The patch of GrdX covered by this binder combines a helical face with two neighboring loops. The helix offers hydrophobic side chains beside an aspartate, while the loops present exposed backbone, prolines and an arginine. The target comes from Flavonifractor, and its partner is an 80-residue helical minibinder.

Target sequence: MGYTVVTNNVLCRDRFQGEYDVVYNEDWSYLDVLYQVRDLVQKGAILITHPMAGSLKPNQTPFRSVVIGTFTMEDKEPWEDIMLMENSIESCQKFLRGRPLPDYAENIKKDFRTLDLSFIEGAMARAFRCPGITE

Starting binder: SRAEEFAAEFEFFFEELEEPADDGDAAELLKIYRRLFKEFFKHYFSDDPPGDDPPDAQEFIESAFNVIAHILKFRLDPRR

Folding the sequences together gives this model.
Amino acid sequence: MGYTVVTNNVLCRDRFQGEYDVVYNEDWSYLDVLYQVRDLVQKGAILITHPMAGSLKPNQTPFRSVVIGTFTMEDKEPWEDIMLMENSIESCQKFLRGRPLPDYAENIKKDFRTLDLSFIEGAMARAFRCPGITE
Amino acid sequence: SRAEEFAAEFEFFFEELEEPADDGDAAELLKIYRRLFKEFFKHYFSDDPPGDDPPDAQEFIESAFNVIAHILKFRLDPRR
Repeated sequence: MGYTVVTNNVLCRDRFQGEYDVVYNEDWSYLDVLYQVRDLVQKGAILITHPMAGSLKPNQTPFRSVVIGTFTMEDKEPWEDIMLMENSIESCQKFLRGRPLPDYAENIKKDFRTLDLSFIEGAMARAFRCPGITE
Repeated sequence: SRAEEFAAEFEFFFEELEEPADDGDAAELLKIYRRLFKEFFKHYFSDDPPGDDPPDAQEFIESAFNVIAHILKFRLDPRR
């Protein structure tokens, strides 16, 4: 049973490599991460965590981490995850059109990386307690 | 200004949340988010008065409370 972490956050790459497959690129934007996840979902991956999970919006944080599964679940309709990714990408674009992401200094980006790791760890803990529910 | 008054209110709130130092991980995450909160104000509430952007201010305030709730819930009971 295979889990994959798709992320632009080096802390998530370091935390999860060796336990899961990690698709990582530090040059990806938040939106690029969503595009990567969408392409994998279109090829049959399922969403384990919500693609926009966490309380920070795409025009507030530069970082995003999403967990997908490369296995089949009976209670999950494939079209649900496809639509969720389409809606998430549209929502991300809408936030960025409304107010662009600030050009943060590196010390501030370090703080966002730490917080993003905390969000995905929480989402994964909840997902493993209730398999088959997108967190 | 009104933006500065909101920021001062949240600084006081952060100080009360950081007082329980018996959970070092939660306290550290709160310090991290306190720094991010100040950065948000620099980029989102630079204009005075802040009433010119009430929907953005409301959304930011809601996001701040949700992040704080995440930090407190996760670090107090990460398995729950």

At the start, the binder's second helix sets Leu36 and Phe40 against target Phe112, and its Arg35 forms a salt bridge with target Asp111. Its third helix covers target Ser55, Leu56 and Phe119. Each design is made from, and compared with, the best so far, called the reference. Residues are the binder's unless assigned to the target. All structures and binding effects here are predictions, not experimental findings.

## Design 1: positions 36 and 70

Leucine 36 to alanine and histidine 70 to phenylalanine have an unfavorable predicted effect on binding. Leu36 rests against target Asp111 and Phe112, and His70 hydrogen-bonds to target Ser118. The variant has no reliable pose, but alanine would shorten the hydrophobic contact and phenylalanine cannot make that bond.

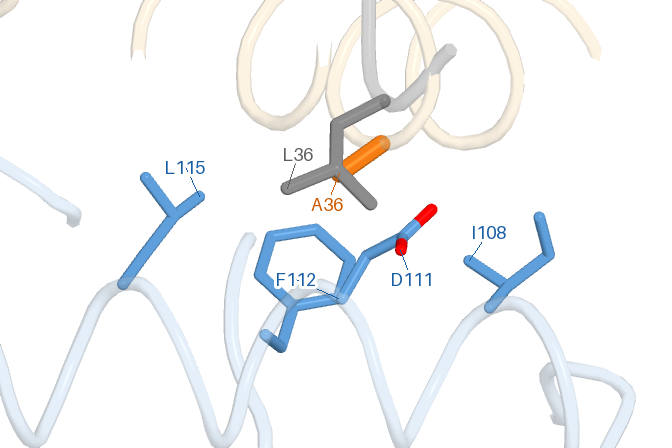
Leucine 36 to alanine near target Asp111 and Phe112, with the old side chain gray, the new one orange and target residues blue. Throughout, dashed lines are the polar contacts of just the one model drawn; the text counts only contacts that most of the models share.

## Design 2: positions 40 and 77

With phenylalanine 40 to tyrosine and aspartate 77 to glutamate in place, predicted binding is worse than the reference's. Phe40 contacts target Leu56, Gln60 and Phe112, while Asp77 has no stable partner. Both substitutions are conservative, and without a dependable pose the loss goes unexplained.

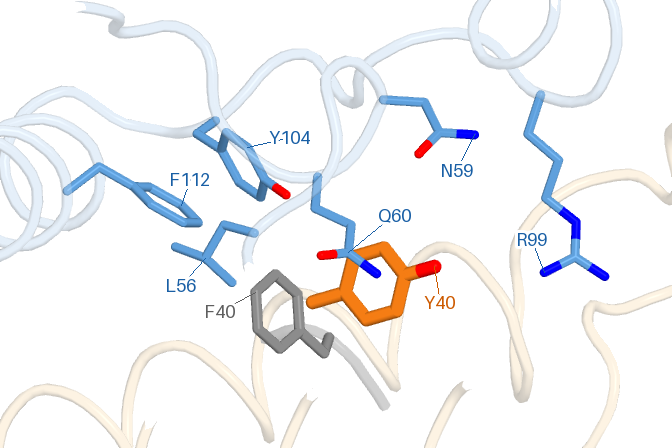
Phenylalanine 40 to tyrosine among target Leu56, Gln60 and Phe112.

## Design 3: positions 44 and 80

The computed outcome for tyrosine 44 to glutamate and arginine 80 to tryptophan is a wash, so the reference stays. Position 44 trades packing against target Arg99 for a backbone hydrogen bond to it. Position 80 loses its backbone hydrogen bond to target Arg129, and the tryptophan only grazes the surface.

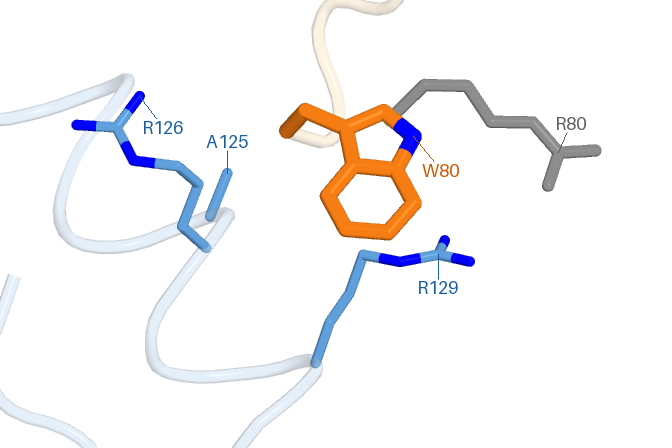
Arginine 80 to tryptophan beside target Ala125, Arg126 and Arg129.

## Design 4: positions 27, 40 and 74

Alanine 27 to arginine, phenylalanine 40 to tyrosine and phenylalanine 74 to methionine together shift predicted binding favorably, making this the new reference. Where Phe74 only brushes target Ser118, Met74 lies against both it and target Phe119, perhaps because a flexible chain fits better than a ring. Tyr40 keeps only target Gln60, and Arg27 makes no lasting contact. Elsewhere, Ile71 reaches target Phe119, while Ser63 and His70 lose hydrogen bonds. No single substitution can take the credit.

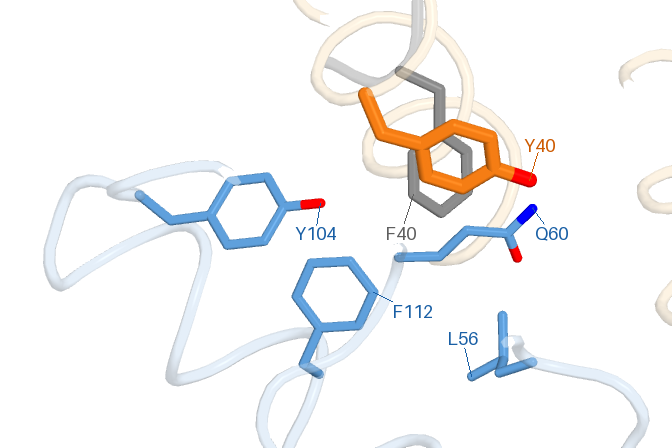
Phenylalanine 40 to tyrosine with target Leu56, Gln60, Tyr104 and Phe112.

## Design 5: positions 71 and 79

For isoleucine 71 to methionine with arginine 79 to histidine, the modelled effect is strongly unfavorable. Ile71 sits against target Phe119, whereas Arg79 merely skims target Glu121 and Gly122. Isoleucine's branched shape may matter, though the variant cannot be placed reliably.

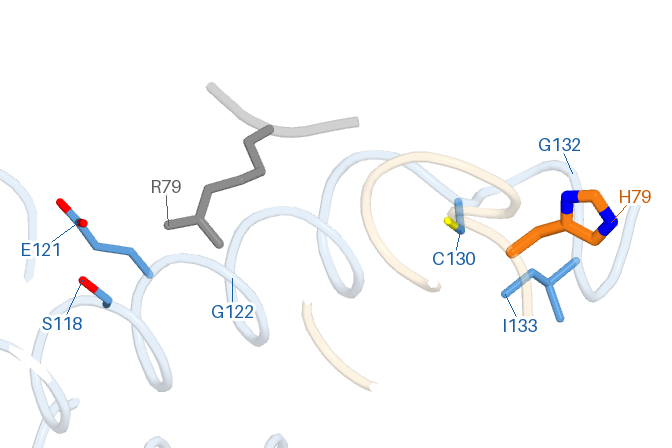
Arginine 79 to histidine, overlaid on the reference pose near target Glu121 and Gly122.

## Design 6: positions 35 and 43

With arginine 35 to alanine and histidine 43 to lysine, the binder is predicted to engage GrdX far less well. Alanine cannot keep the salt bridge to target Asp111, and lysine replaces a ring resting on target Pro102. Either loss could contribute, and no clear pose emerges.

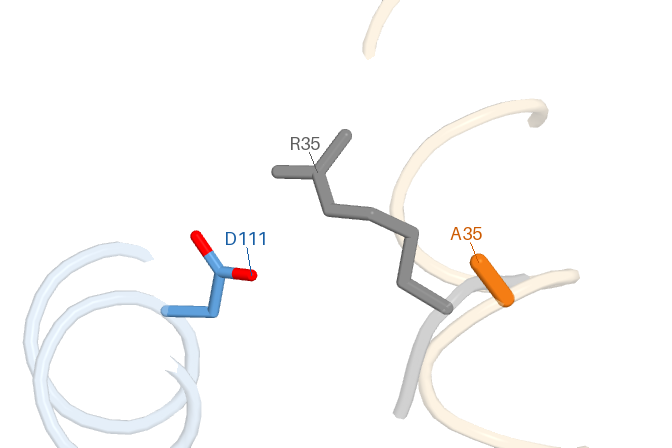
Arginine 35 to alanine, overlaid on the reference pose beside target Asp111.

## Design 7: positions 40 and 79

The predicted outcome for tyrosine 40 to glutamate and arginine 79 to methionine is a large loss. Tyr40 leans on target Gln60, while Arg79 is peripheral. The new pose is uncertain, but exchanging an aromatic ring for a charge within the interface is plausibly costly.

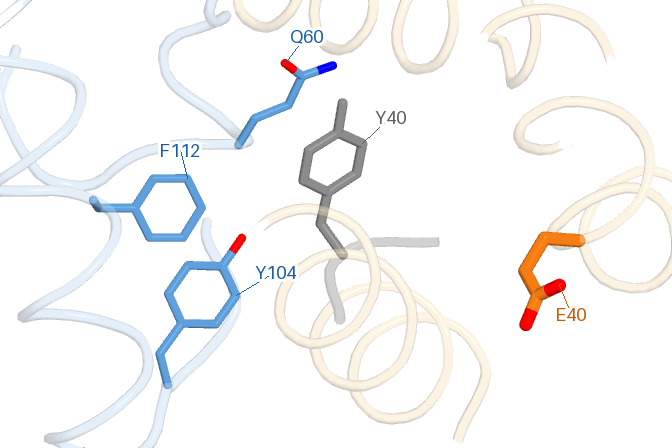
Tyrosine 40 to glutamate, overlaid on the reference pose near target Gln60, Tyr104 and Phe112.

## Design 8: positions 39 and 44

Glutamate 39 to alanine and tyrosine 44 to tryptophan improve modelled binding, and both are carried forward. Each keeps its partners: target Tyr104 and Ile108 for Ala39, target Arg99 for Trp44. Alanine may suit those hydrophobic neighbors better than a carboxylate does, and tryptophan offers arginine a broader aromatic face. Nearby, Leu36 picks up target Leu115 and His43 regains target Tyr104, although Met74 loses target Ser118.

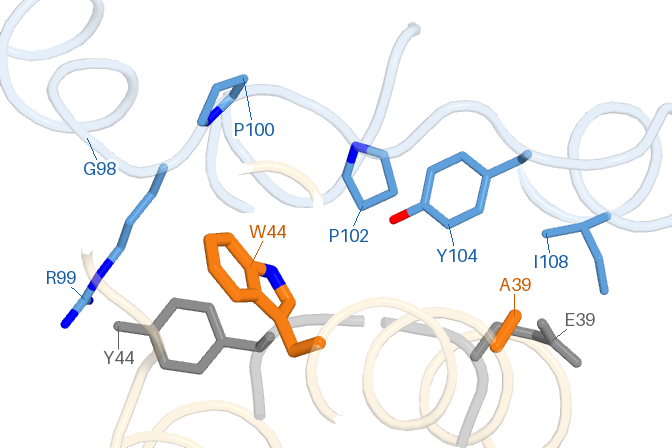
Tyrosine 44 to tryptophan and glutamate 39 to alanine, with target Arg99, Tyr104 and Ile108.

## Design 9: positions 55 and 74

Proline 55 to tyrosine with methionine 74 to aspartate has a very unfavorable predicted effect. Tyr55 gives up proline's contact with target Arg99, and Asp74 leaves target Phe119 for a salt bridge with target Arg126. The binder shifts, taking Ala39 and His43 off target Tyr104. The new ion pair apparently cannot repay the lost packing.

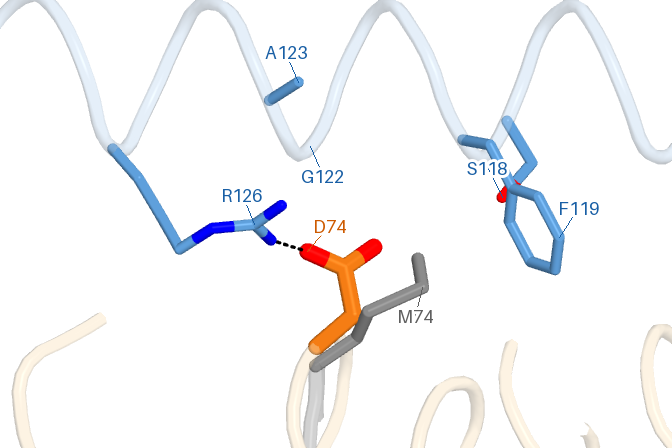
Methionine 74 to aspartate near target Phe119 and Arg126.

## Design 10: positions 36 and 80

With leucine 36 to tyrosine and arginine 80 to alanine in place, computed binding is much worse. Leu36 nestles among target Ile108, Asp111, Phe112 and Leu115, while Arg80 hardly reaches target Arg126. Tyrosine may be too bulky for that recess, though there is no trustworthy pose to check.

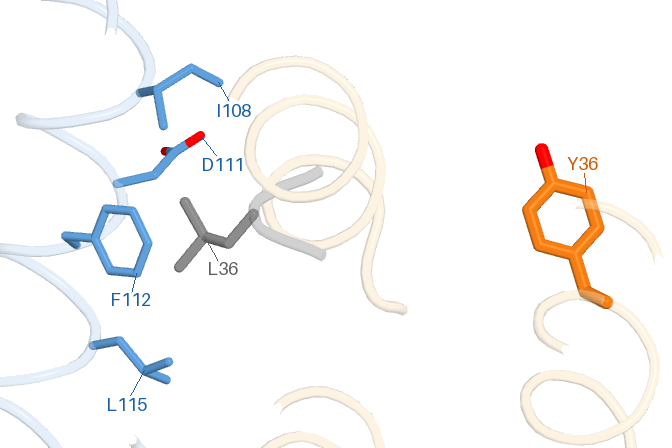
Leucine 36 to tyrosine, overlaid on the reference pose among target Ile108, Phe112 and Leu115.

## Design 11: positions 36 and 80

The outcome for leucine 36 to glutamine and arginine 80 to lysine is a large predicted loss. The variant finds no convincing pose. Lysine keeps the charge at a marginal position, so suspicion falls on glutamine, which is near leucine in size but brings a polar amide to target Phe112 and Leu115.

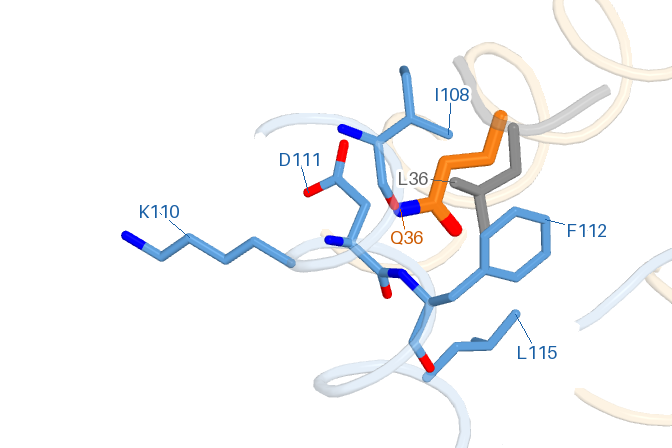
Leucine 36 to glutamine, overlaid on the reference pose near target Asp111, Phe112 and Leu115.

## Design 12: positions 67 and 70

Valine 67 to threonine and histidine 70 to phenylalanine, placed in the reference, sharply weaken predicted binding. Val67 covers target Ser55 and Leu56, whereas Thr67 contacts target Gly54 and hydrogen-bonds to its backbone. Phe70 keeps target Phe119 but loses target Gly54. Farther off, His43 and Trp44 gain contacts, but Asp52 and Asp53 lose their backbone hydrogen bonds with target Gly98, which may count for more.

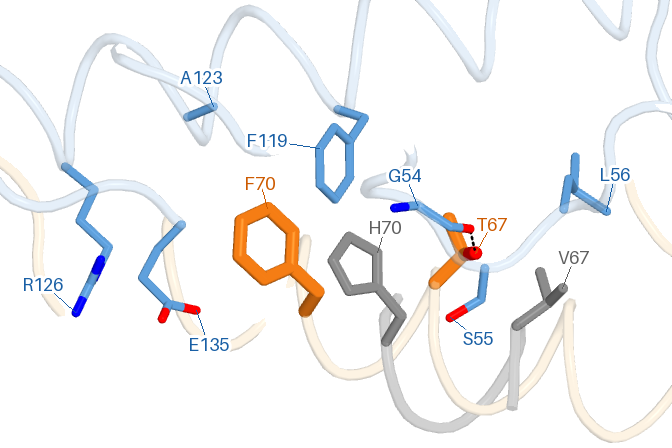
Histidine 70 to phenylalanine and valine 67 to threonine, with target Gly54, Ser55, Leu56 and Phe119.

## Design 13: positions 35, 36 and 44

Arginine 35 to lysine, leucine 36 to arginine and tryptophan 44 to glutamine are strongly unfavorable for modelled binding. They alter the salt bridge to target Asp111, put a charge beside target Phe112 and remove the ring against target Arg99. With the pose unresolved, these possible costs cannot be separated.

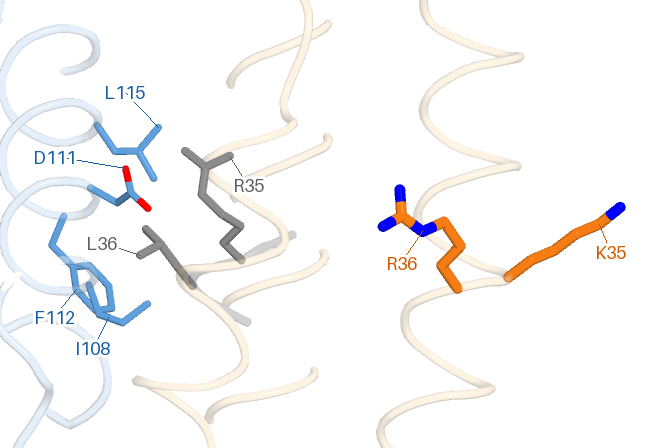
Leucine 36 to arginine and arginine 35 to lysine, overlaid on the reference pose near target Asp111 and Phe112.

## Design 14: positions 29 and 75

With leucine 29 to glutamine and arginine 75 to serine, the target is expected to be bound far more weakly. Leu29 touches target Leu115 and Ser118, and Arg75 has no consistent contact. Lost hydrophobic cover at position 29 is the simpler explanation, although the variant's placement is uncertain.

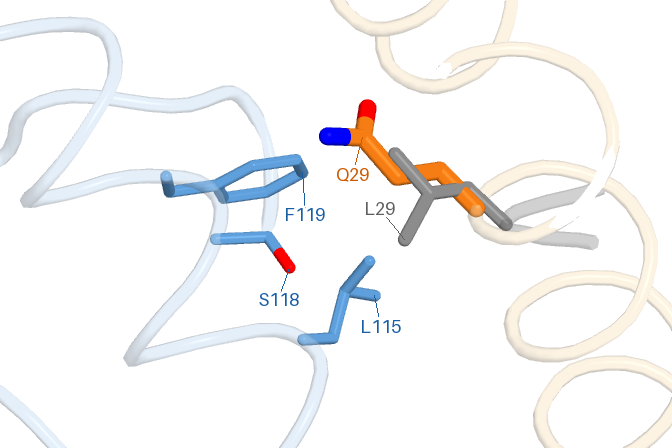
Leucine 29 to glutamine near target Leu115, Ser118 and Phe119.

## Design 15: positions 29, 66 and 78

The computed outcome for leucine 29 to phenylalanine, asparagine 66 to arginine and proline 78 to arginine is a heavy loss. No reliable pose results. Phenylalanine may crowd target Leu115 and Ser118, and Arg78 could be repelled by target Arg126 and Arg129, which the proline grazes. Arg66 also adds bulk at a light contact with target Ser55.

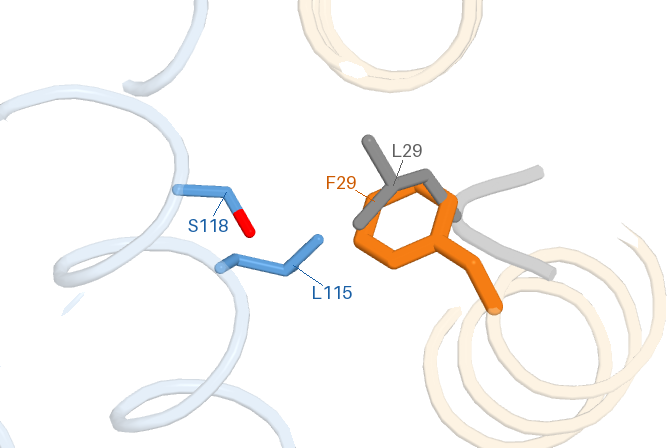
Leucine 29 to phenylalanine beside target Leu115 and Ser118.

## Design 16: positions 70 and 78

Histidine 70 to phenylalanine and proline 78 to methionine shift predicted binding favorably, and this becomes the reference. Phe70 keeps histidine's partners, target Gly54 and Phe119. Met78 replaces proline's glancing contacts with packing against target Glu121 and Gly122, and Met74 recovers target Ser118. Removing proline may also steady the helix end. Phe70 appears in two losing designs as well, so its own contribution remains unclear.

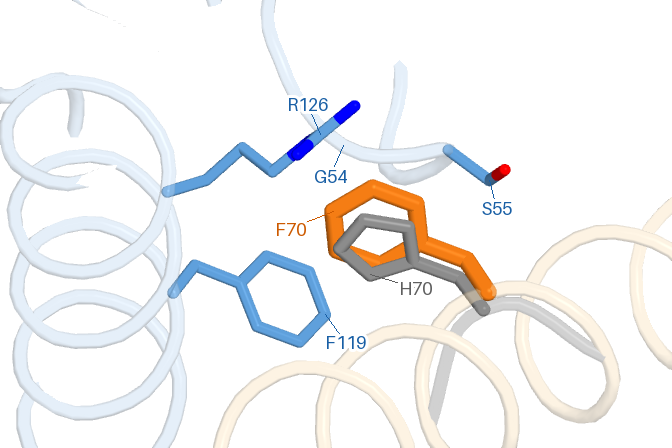
Histidine 70 to phenylalanine near target Gly54, Ser55 and Phe119.

## Design 17: positions 29 and 55

For leucine 29 to glutamine with proline 55 to tyrosine, the predicted effect is strongly unfavorable. Leu29 contacts target Ser118 and Pro55 contacts target Arg99, while the variant has no settled pose. Each substitution has now lost in two different pairings, suggesting that the original residues matter.

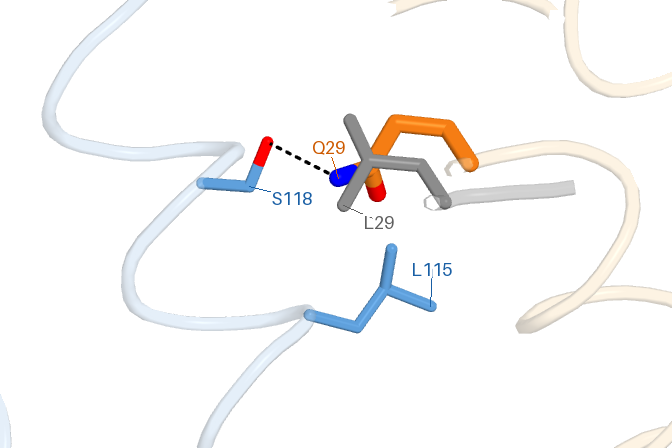
Leucine 29 to glutamine beside target Leu115 and Ser118.

## What GrdX wants from a binder

Design 16 is the best overall, with predicted binding far better than the starting binder's. It carries Arg27, Ala39, Tyr40, Trp44, Phe70, Met74 and Met78.

Final binder: SRAEEFAAEFEFFFEELEEPADDGDARELLKIYRRLFKAYFKHWFSDDPPGDDPPDAQEFIESAFNVIAFILKMRLDMRR

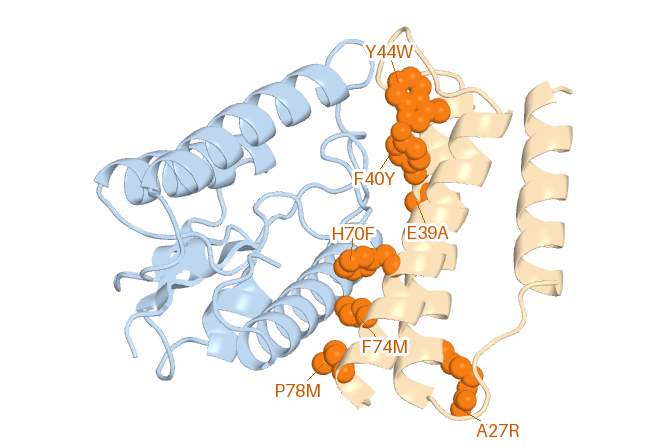
The final complex, with the target pale blue, the binder pale orange and side chains that differ from the start as orange spheres.

Because substitutions always come in groups, preferences at single positions are inferences. Along the target helix, the predictions favor well-fitted nonpolar side chains: leucines at 29 and 36, with Phe70, Ile71 and Met74 around target Phe119 and Met78 extending the contact. They also favor keeping Arg35 opposite target Asp111, and a small residue at 39.

At the target loops, they favor rings at 40, 43 and 44, valine at 67, and a binder loop that holds Pro55 against target Arg99 and pairs its backbone with target Gly98. They argue against changing leucine's size or polarity at 29 or 36, placing acids at 40 or 74, and trading established packing for a new hydrogen bond or salt bridge.